# Side chains at the interface of a minibinder and a Fido domain-containing protein

The target is a Fido domain-containing protein, or possibly one domain of it: MTVYVELPHAVGVLEALGLHVRDIGLLSSALARPSSSMFGTEAYPELEVKAAALLSSLSQNHPLFDGNKRFSWVITLTFLELNGVVIDMDVETAFALVLRAAQNQASLTEIAEAFGAHIR

The starting minibinder is: HRPGESDEEREERRRLERLARRVLVLLLAGLLRLRAKERGSRAEEREIRGLEIVFRDLLEHPEDYIRMIAERGIRTLGDTKRFVRELVEKAAQ

Predicted starting complex, target first:
Amino acid sequence: MTVYVELPHAVGVLEALGLHVRDIGLLSSALARPSSSMFGTEAYPELEVKAAALLSSLSQNHPLFDGNKRFSWVITLTFLELNGVVIDMDVETAFALVLRAAQNQASLTEIAEAFGAHIR
Amino acid sequence: HRPGESDEEREERRRLERLARRVLVLLLAGLLRLRAKERGSRAEEREIRGLEIVFRDLLEHPEDYIRMIAERGIRTLGDTKRFVRELVEKAAQ
């Protein structure tokens, strides 16, 4: 059973980080995307694709005044950790991936494949 | 990213950075798990406070944590979890 990052808990963490939510609706929408279903079937059944959806939505929705890319990466890694997956990706590769995701220049499949290639 | 760095120095830097990131992720996962509870004990409330302090400090001063990881010889997941527990307990005092 997948453990998701829920809105009330993400808000609490953001406050501890000193980050400020610009649009709570956009934050809520991004956090909900990995658990989306269509006609009773999960839209993203694989964990790495769920993580890709999370990264893509957080980085593109721009829910914070500042720190959206850093937040999106940290939250995505934490989502994977909560579900028993550890990603070992260097800073330069991670930054490039997040930037491409934020610019809608990486498909969910491409992002998920990058996660799968760096599982430790 | 760092010209003049030997392969050995680069590998050690990458190792330390990975461990520091793991510390960050453990702090955040701990916060998320504890904040999911509608009711927490006094001990859990202290733990949340310690987690918040250490997490914020790490984000503002990552080099300090990288240095501590290197100085303490932290290498394994078990070492890392113990380090996090000690940091959080001290901060919560």

All structures and binding outcomes here come from prediction, not measurement.

## Helix 1 beside target His9 and Val13

The predicted effect of the binder substitution Leu32Glu on binding is detrimental, so the starting design remains the baseline, the best design so far on which each step builds. Leu32, on the binder's helix 1, rests against target Val5, His9 and Val13. With glutamate there, the binder has no reliably predicted position on the target. A likely reason is the cost of stripping water from a charged group in a largely nonpolar site.

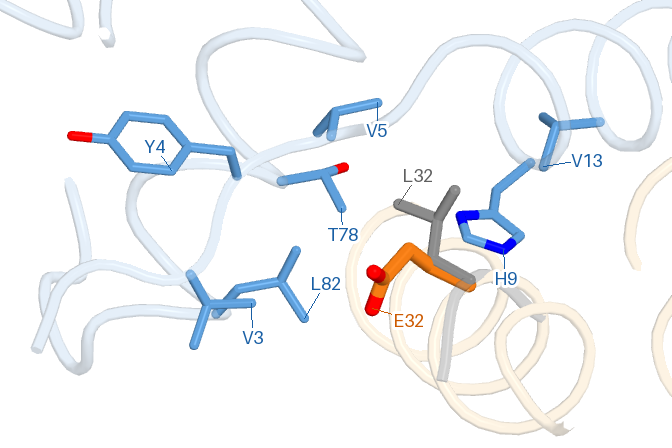
Leu32Glu, with the variant laid onto the baseline pose, showing the old side chain in gray, the new one in orange and target residues including Val5, His9 and Val13 in blue. Dashes in these pictures mark polar contacts in a single prediction; the description keeps to bonds found in a majority of the models.

The Leu32Trp variant also has lower predicted affinity than the baseline and is set aside. Its placement is uncertain, so no new contacts can be assigned. Tryptophan is hydrophobic, but its broad, rigid rings may not fit where leucine meets target Val5, His9 and Val13.

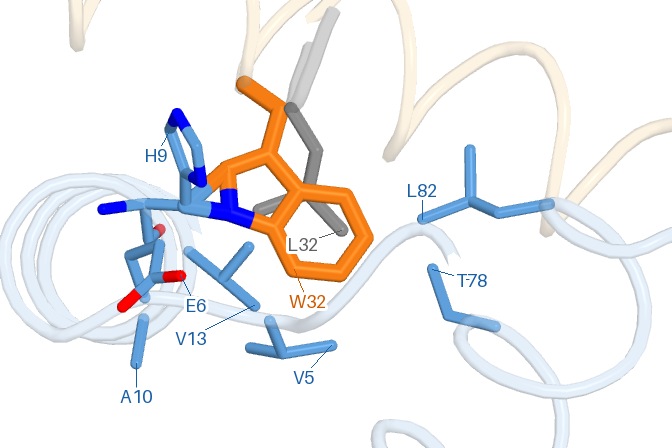
Leu32Trp among target residues including Val5, His9, Val13 and Leu82.

## Helix 2 and the middle of helix 1

Bearing Phe55Ile, the binder is predicted to bind more strongly, and this becomes the baseline. On helix 2, Phe55 lies against target Leu17, whereas isoleucine meets the neighboring Ala16. Farther away, binder Arg18 gains contact with target Asp90. The smaller side chain keeps the position nonpolar and may let the whole binder settle more comfortably.

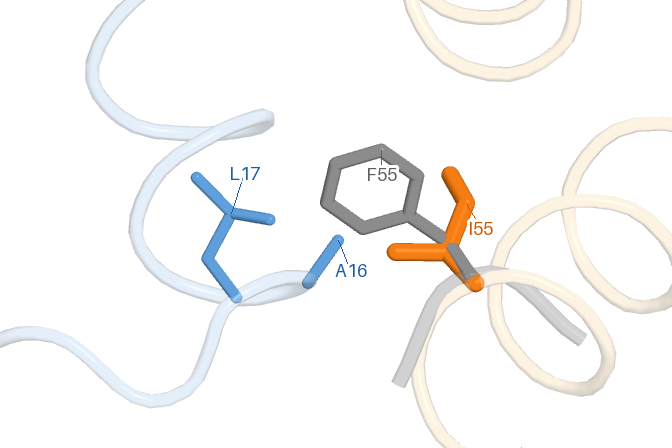
Phe55Ile beside target Ala16 and Leu17.

Modelled binding deteriorates sharply after Val25Met, and valine stays. Binder Val25 sits midway along helix 1 against target Leu77 and Glu81, while the methionine variant cannot be placed with confidence. The two helices probably approach closely here, leaving room for a compact side chain but not a long one.

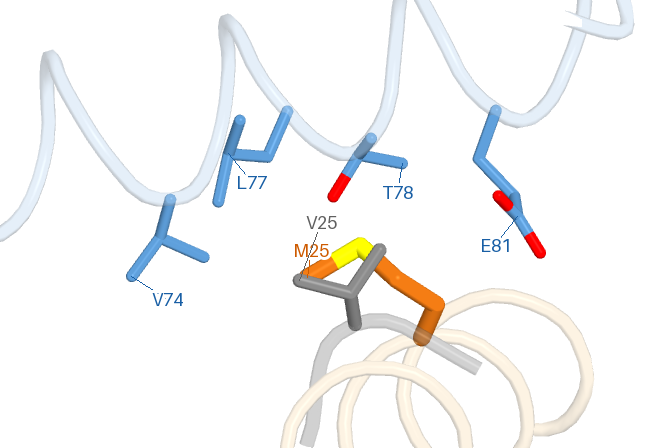
Val25Met with target Val74, Leu77, Thr78 and Glu81.

## The target loop around Asp88

If Arg18Tyr is made, the binder is expected to bind worse, so the baseline stands. Arg18, on helix 1, forms a salt bridge with target Asp88 and touches Asp90. Tyrosine instead hydrogen-bonds to the backbone of target Met89 and lies against Met89, Val91 and Ala94.

The binder also shifts. Its Val25 gains target Val74 but loses Glu81, and its Leu59 and Leu77 reach target Ala16 and Val86, respectively. Binder Arg21 loses both its contact with target Leu77 and its hydrogen bond to the Met89 backbone. The new interactions apparently do not repay those given up.

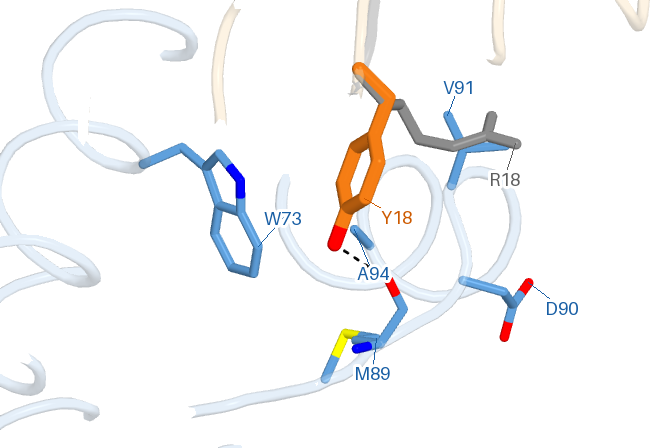
Arg18Tyr, with the old binder laid onto the new pose, near target Trp73, Met89, Asp90, Val91 and Ala94.

The computed effect of Arg18Asn is about neutral, and arginine is retained. Asparagine gives up the salt bridge and only grazes target Met89 and Val91. Binder Arg21 again loses its hydrogen bond, while binder Leu77 gains target Val86. The salt bridge thus seems dispensable, which suggests that tyrosine's penalty has more to do with its bulk or the shifted pose than with the missing charge.

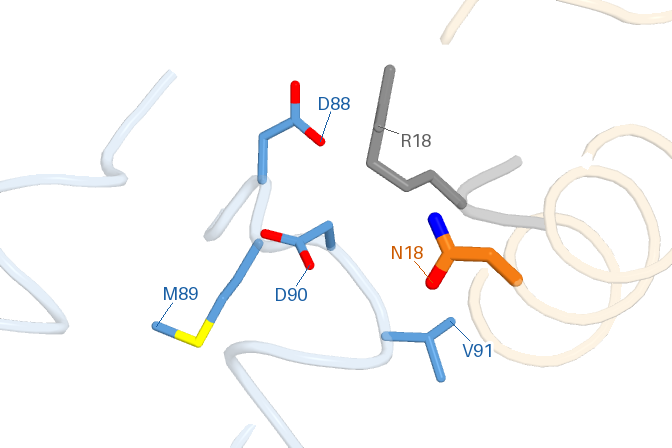
Arg18Asn beside target Asp88, Met89, Asp90 and Val91.

## The surface between target Val13 and Leu82

The Leu32Ile variant has far higher predicted affinity than the baseline and replaces it. Just before this step, binder Leu32 touches target His9, Val13, Thr78 and Leu82. Isoleucine keeps these partners except Thr78, so the contacts alone do not explain the gain. The two side chains are isomers, and isoleucine's branch nearer the backbone may better match the shape of the site.

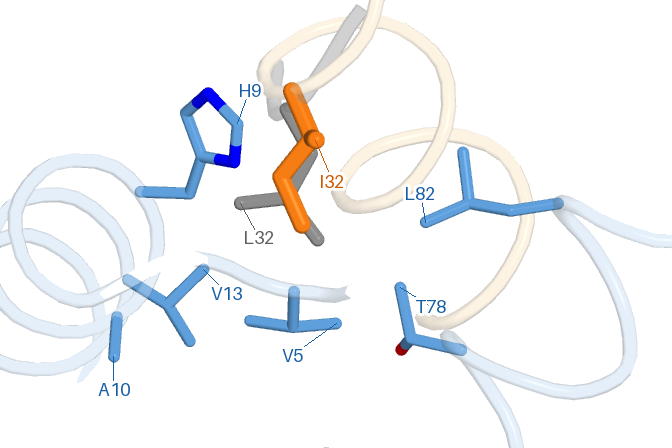
Leu32Ile among target residues including His9, Val13, Thr78 and Leu82.

With Leu28Ala, the binder is predicted to bind with roughly unchanged strength, and the substitution is not kept. Binder Leu28, one helical turn from Ile32, touches target Val13. Alanine meets both Val13 and Thr78 of the target, and binder Leu31 now reaches Val13 too. This local repacking may compensate for the smaller side chain.

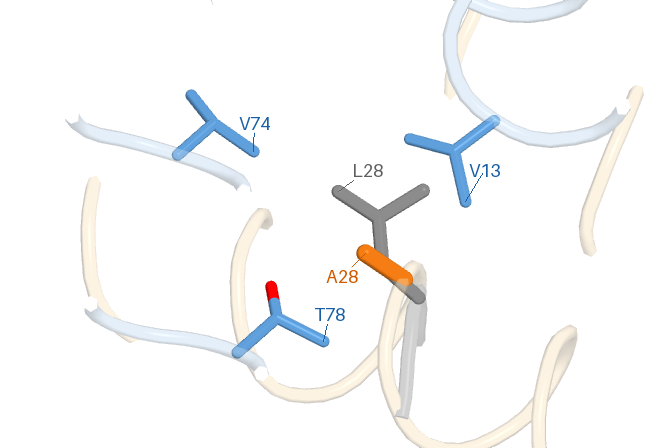
Leu28Ala with target Val13, Val74 and Thr78.

Predicted binding falls steeply after Leu28Tyr, so leucine remains. Tyrosine keeps the contact with target Val13 and adds Leu17, Val74 and Thr78. Touching more of the target need not mean fitting it better: the ring may crowd a space that accepts leucine or alanine, or bury its hydroxyl without a partner.

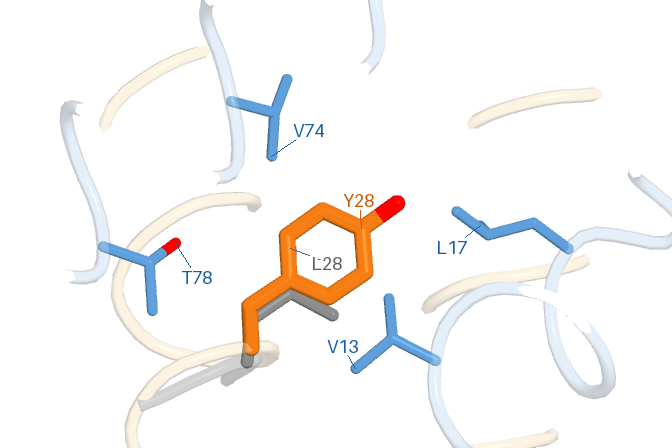
Leu28Tyr with target Val13, Leu17, Val74 and Thr78.

If Ile32Asn is made, the binder is expected to bind far worse, and the baseline is unchanged. Isoleucine lies against target His9, Val13 and Leu82, whereas the variant yields no dependable model of the complex. Asparagine is only somewhat smaller, so its polar amide is the likelier problem on this nonpolar surface.

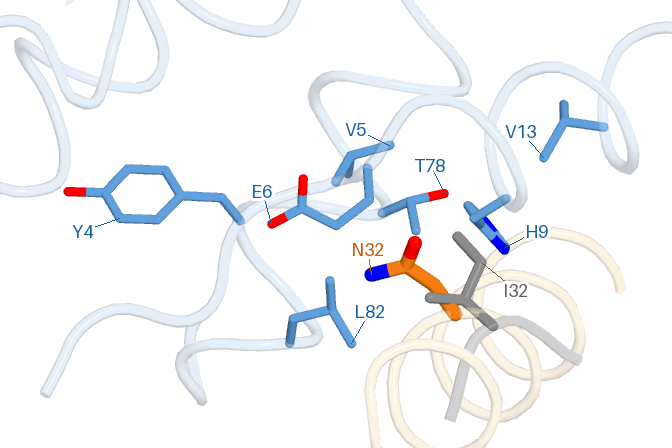
Ile32Asn among target residues including Val5, His9, Val13 and Leu82.

## A binder loop and the contact face of helix 1

The effect of Arg75Gln on modelled binding is neutral, and arginine stays. Position 75 lies in a binder loop, where neither side chain makes lasting contact with the target. Removing a positive charge here presumably leaves the interface much as it was.

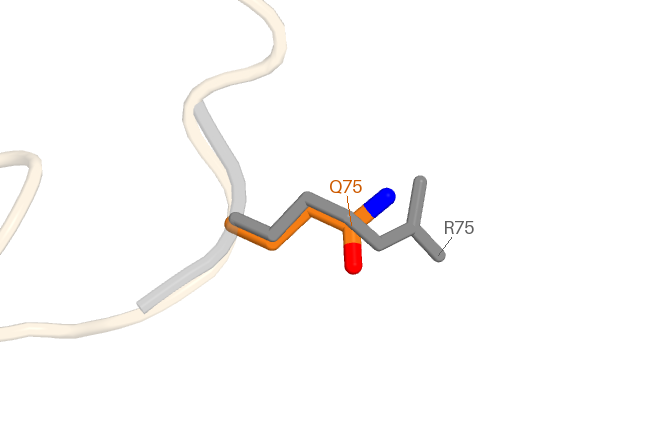
Arg75Gln, with no target residue close enough to be drawn.

For Ile32Ser, computed affinity is far below the baseline's, and isoleucine is kept. Its contacts with target His9, Val13 and Leu82 give way to a complex whose arrangement is uncertain. Serine is both small and polar, and probably leaves the site unfilled. Together, the substitutions at position 32 suggest a need for both hydrophobicity and a particular shape.

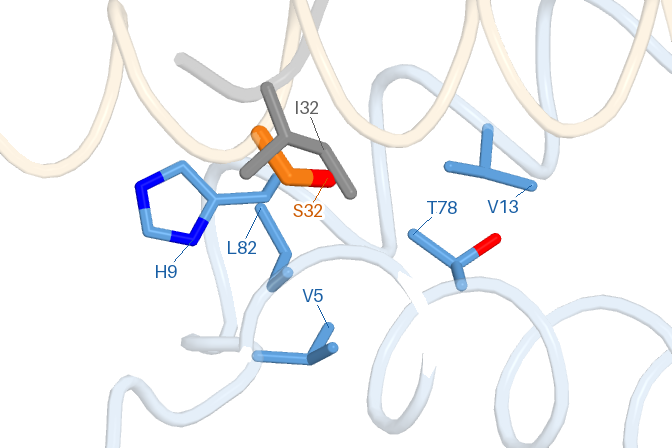
Ile32Ser with target Val5, His9, Val13, Thr78 and Leu82.

Carrying Val25Gly, the binder is predicted to bind much less strongly, so this variant is dropped. Glycine removes the side chain that meets target Leu77 and Glu81, and no trustworthy bound arrangement emerges. Its flexibility may also weaken helix 1. Since methionine fares badly too, this position appears to accept only a narrow range of sizes.

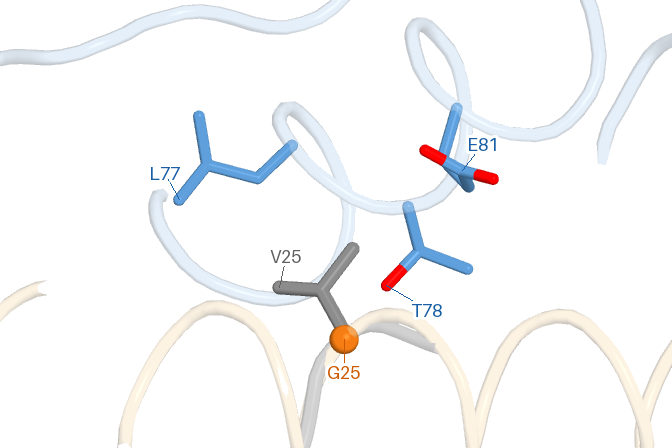
Val25Gly, with the variant laid onto the baseline pose, beside target Leu77, Thr78 and Glu81.

Computed binding remains comparable after Ala36Ser, which is not carried forward. Binder Ala36, a turn beyond Ile32, only brushes target His9. Serine forms a hydrogen bond to that histidine, and elsewhere binder Arg14 gains a salt bridge with target Asp90. Such polar interactions may bring little net benefit because they replace bonds that the same groups make with water.

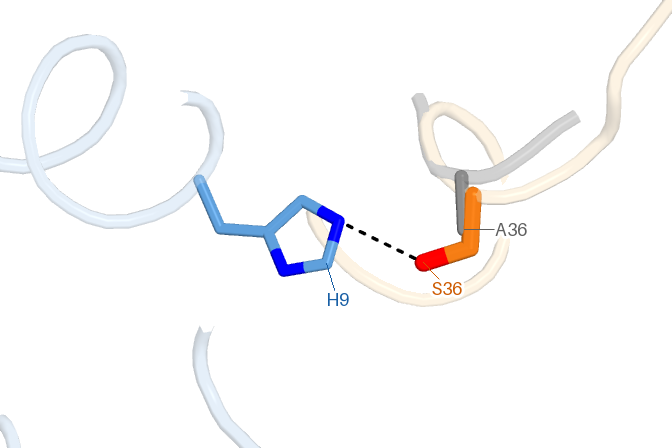
Ala36Ser beside target His9.

If Glu17Asp is made, the binder is expected to bind about equally well, and glutamate stays. Either acidic residue at this helix 1 position makes only glancing contact with target Val91. Shortening the side chain while keeping its charge seems to disturb little.

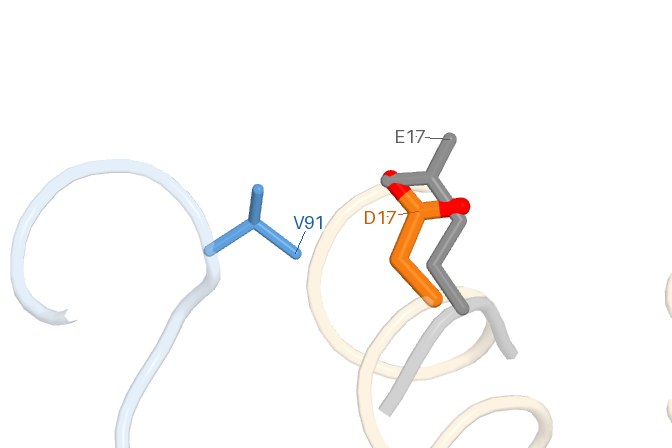
Glu17Asp beside target Val91.

## The target helix from Trp73 to Leu82

The predicted effect of Ala29Met is strongly detrimental, so alanine is retained. Both side chains reach from helix 1 to target Glu81 and Leu82, but their neighbors' contacts differ. Although binder Val25 gains target Thr78, binder Leu26 loses target Glu81, and binder Arg33 loses its hydrogen bond to that glutamate's backbone. Methionine plausibly acts as a wedge where alanine allows a close approach.

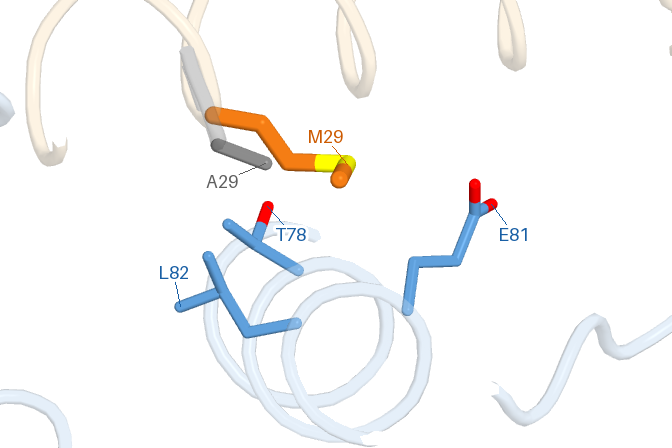
Ala29Met with target Thr78, Glu81 and Leu82.

The Arg21Met variant has higher predicted affinity and becomes the baseline. Arg21, on helix 1, touches target Leu77 and hydrogen-bonds to the backbone of target Met89. Methionine gives up that bond and lies against both Val74 and Leu77 of the target, while binder Arg22 gains a hydrogen bond to the backbone of target Ile87. A flexible nonpolar chain probably suits this patch because it covers the surface without burying a charge.

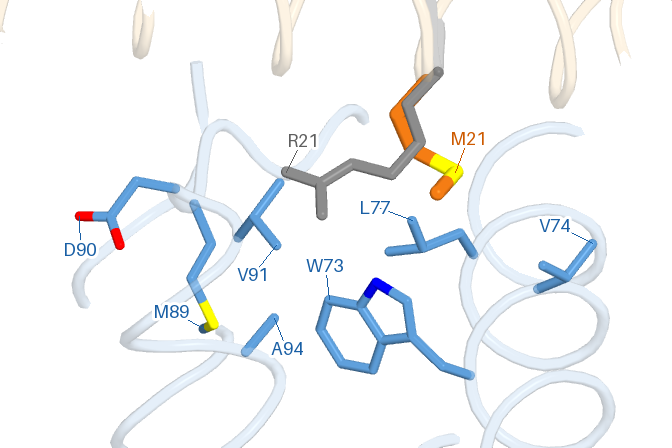
Arg21Met among target residues including Trp73, Val74, Leu77 and Met89.

## Helix 2 and the loop leading into it

Bearing Leu59Ala, the binder is predicted to bind more strongly, and the substitution joins the baseline. Leu59, on helix 2, rests against target Leu17, which alanine scarcely reaches. Binder Ile55 now takes up contact with that leucine, and binder Leu28 gains target Thr78.

There are apparent costs: binder Leu26 and Leu77 lose target Glu81 and Val86, respectively, and binder Arg22 comes near the similarly charged target Arg120. Trimming position 59 may let the nonpolar face seat well enough to outweigh them.

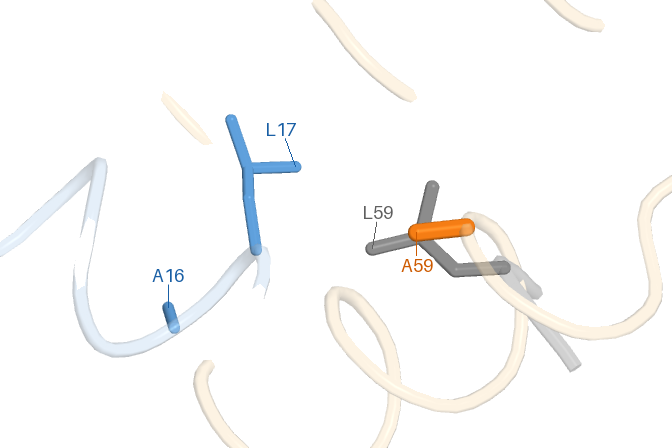
Leu59Ala beside target Ala16 and Leu17.

Modelled binding stays much the same after Gly40Arg, and glycine is kept. Neither residue in this binder loop makes sustained contact with the target, so the added length and charge seem to have nothing to engage.

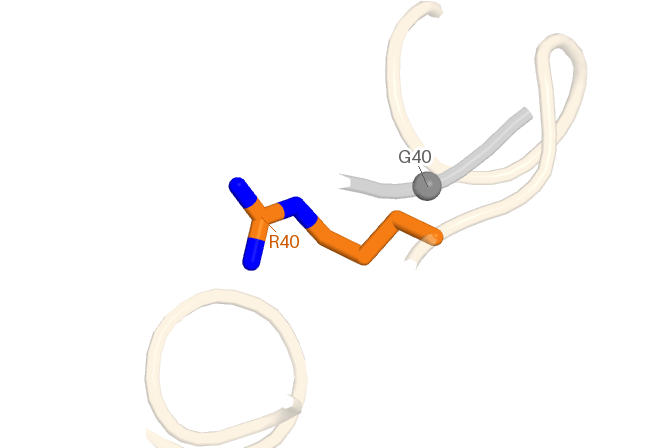
Gly40Arg, with no target residue near enough to be shown.

## The interface as a whole

The best design overall carries Arg21Met + Leu32Ile + Phe55Ile + Leu59Ala. It is predicted to bind far better than the starting design, and its interface is modelled with confidence.

Its sequence is: HRPGESDEEREERRRLERLAMRVLVLLLAGLIRLRAKERGSRAEEREIRGLEIVIRDLAEHPEDYIRMIAERGIRTLGDTKRFVRELVEKAAQ

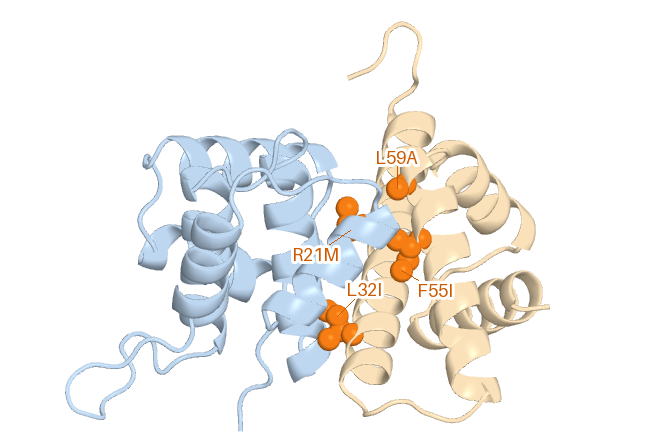
The whole final complex, with the target in pale blue, the binder in pale orange and the side chains that differ from the start as orange spheres.

The predictions favor a closely fitted nonpolar stripe along binder helix 1, carried by positions 21, 25, 29 and 32. Of the residues tried at 32, isoleucine does best, meeting target Val5, His9, Val13 and Leu82. Compact valine at 25 and small alanine at 29 suit the surface formed by target Leu77, Glu81 and Leu82, while methionine at 21 covers target Val74 and Leu77. Position 28 accepts leucine or alanine. On helix 2, facing target Ala16 and Leu17, the smaller nonpolar options are preferred: isoleucine at 55 and alanine at 59.

Polar contacts border this stripe. Binder Arg14 and Arg18 form salt bridges with target Asp90 and Asp88, respectively. Binder Arg33 hydrogen-bonds to the target backbone at Glu81, and binder Arg56 does so at Glu15 and Ala16. Of these arginines, only Arg18 is varied, and asparagine serves about as well there. The substitutions tried at binder positions 17, 36, 40 and 75 likewise make little predicted difference.

The predictions disfavor charged, polar or very bulky residues at 32, methionine or glycine at 25, methionine at 29, and tyrosine at 18 or 28. Above all, they favor nonpolar side chains sized to their own sites, even where a larger one would touch more of the target.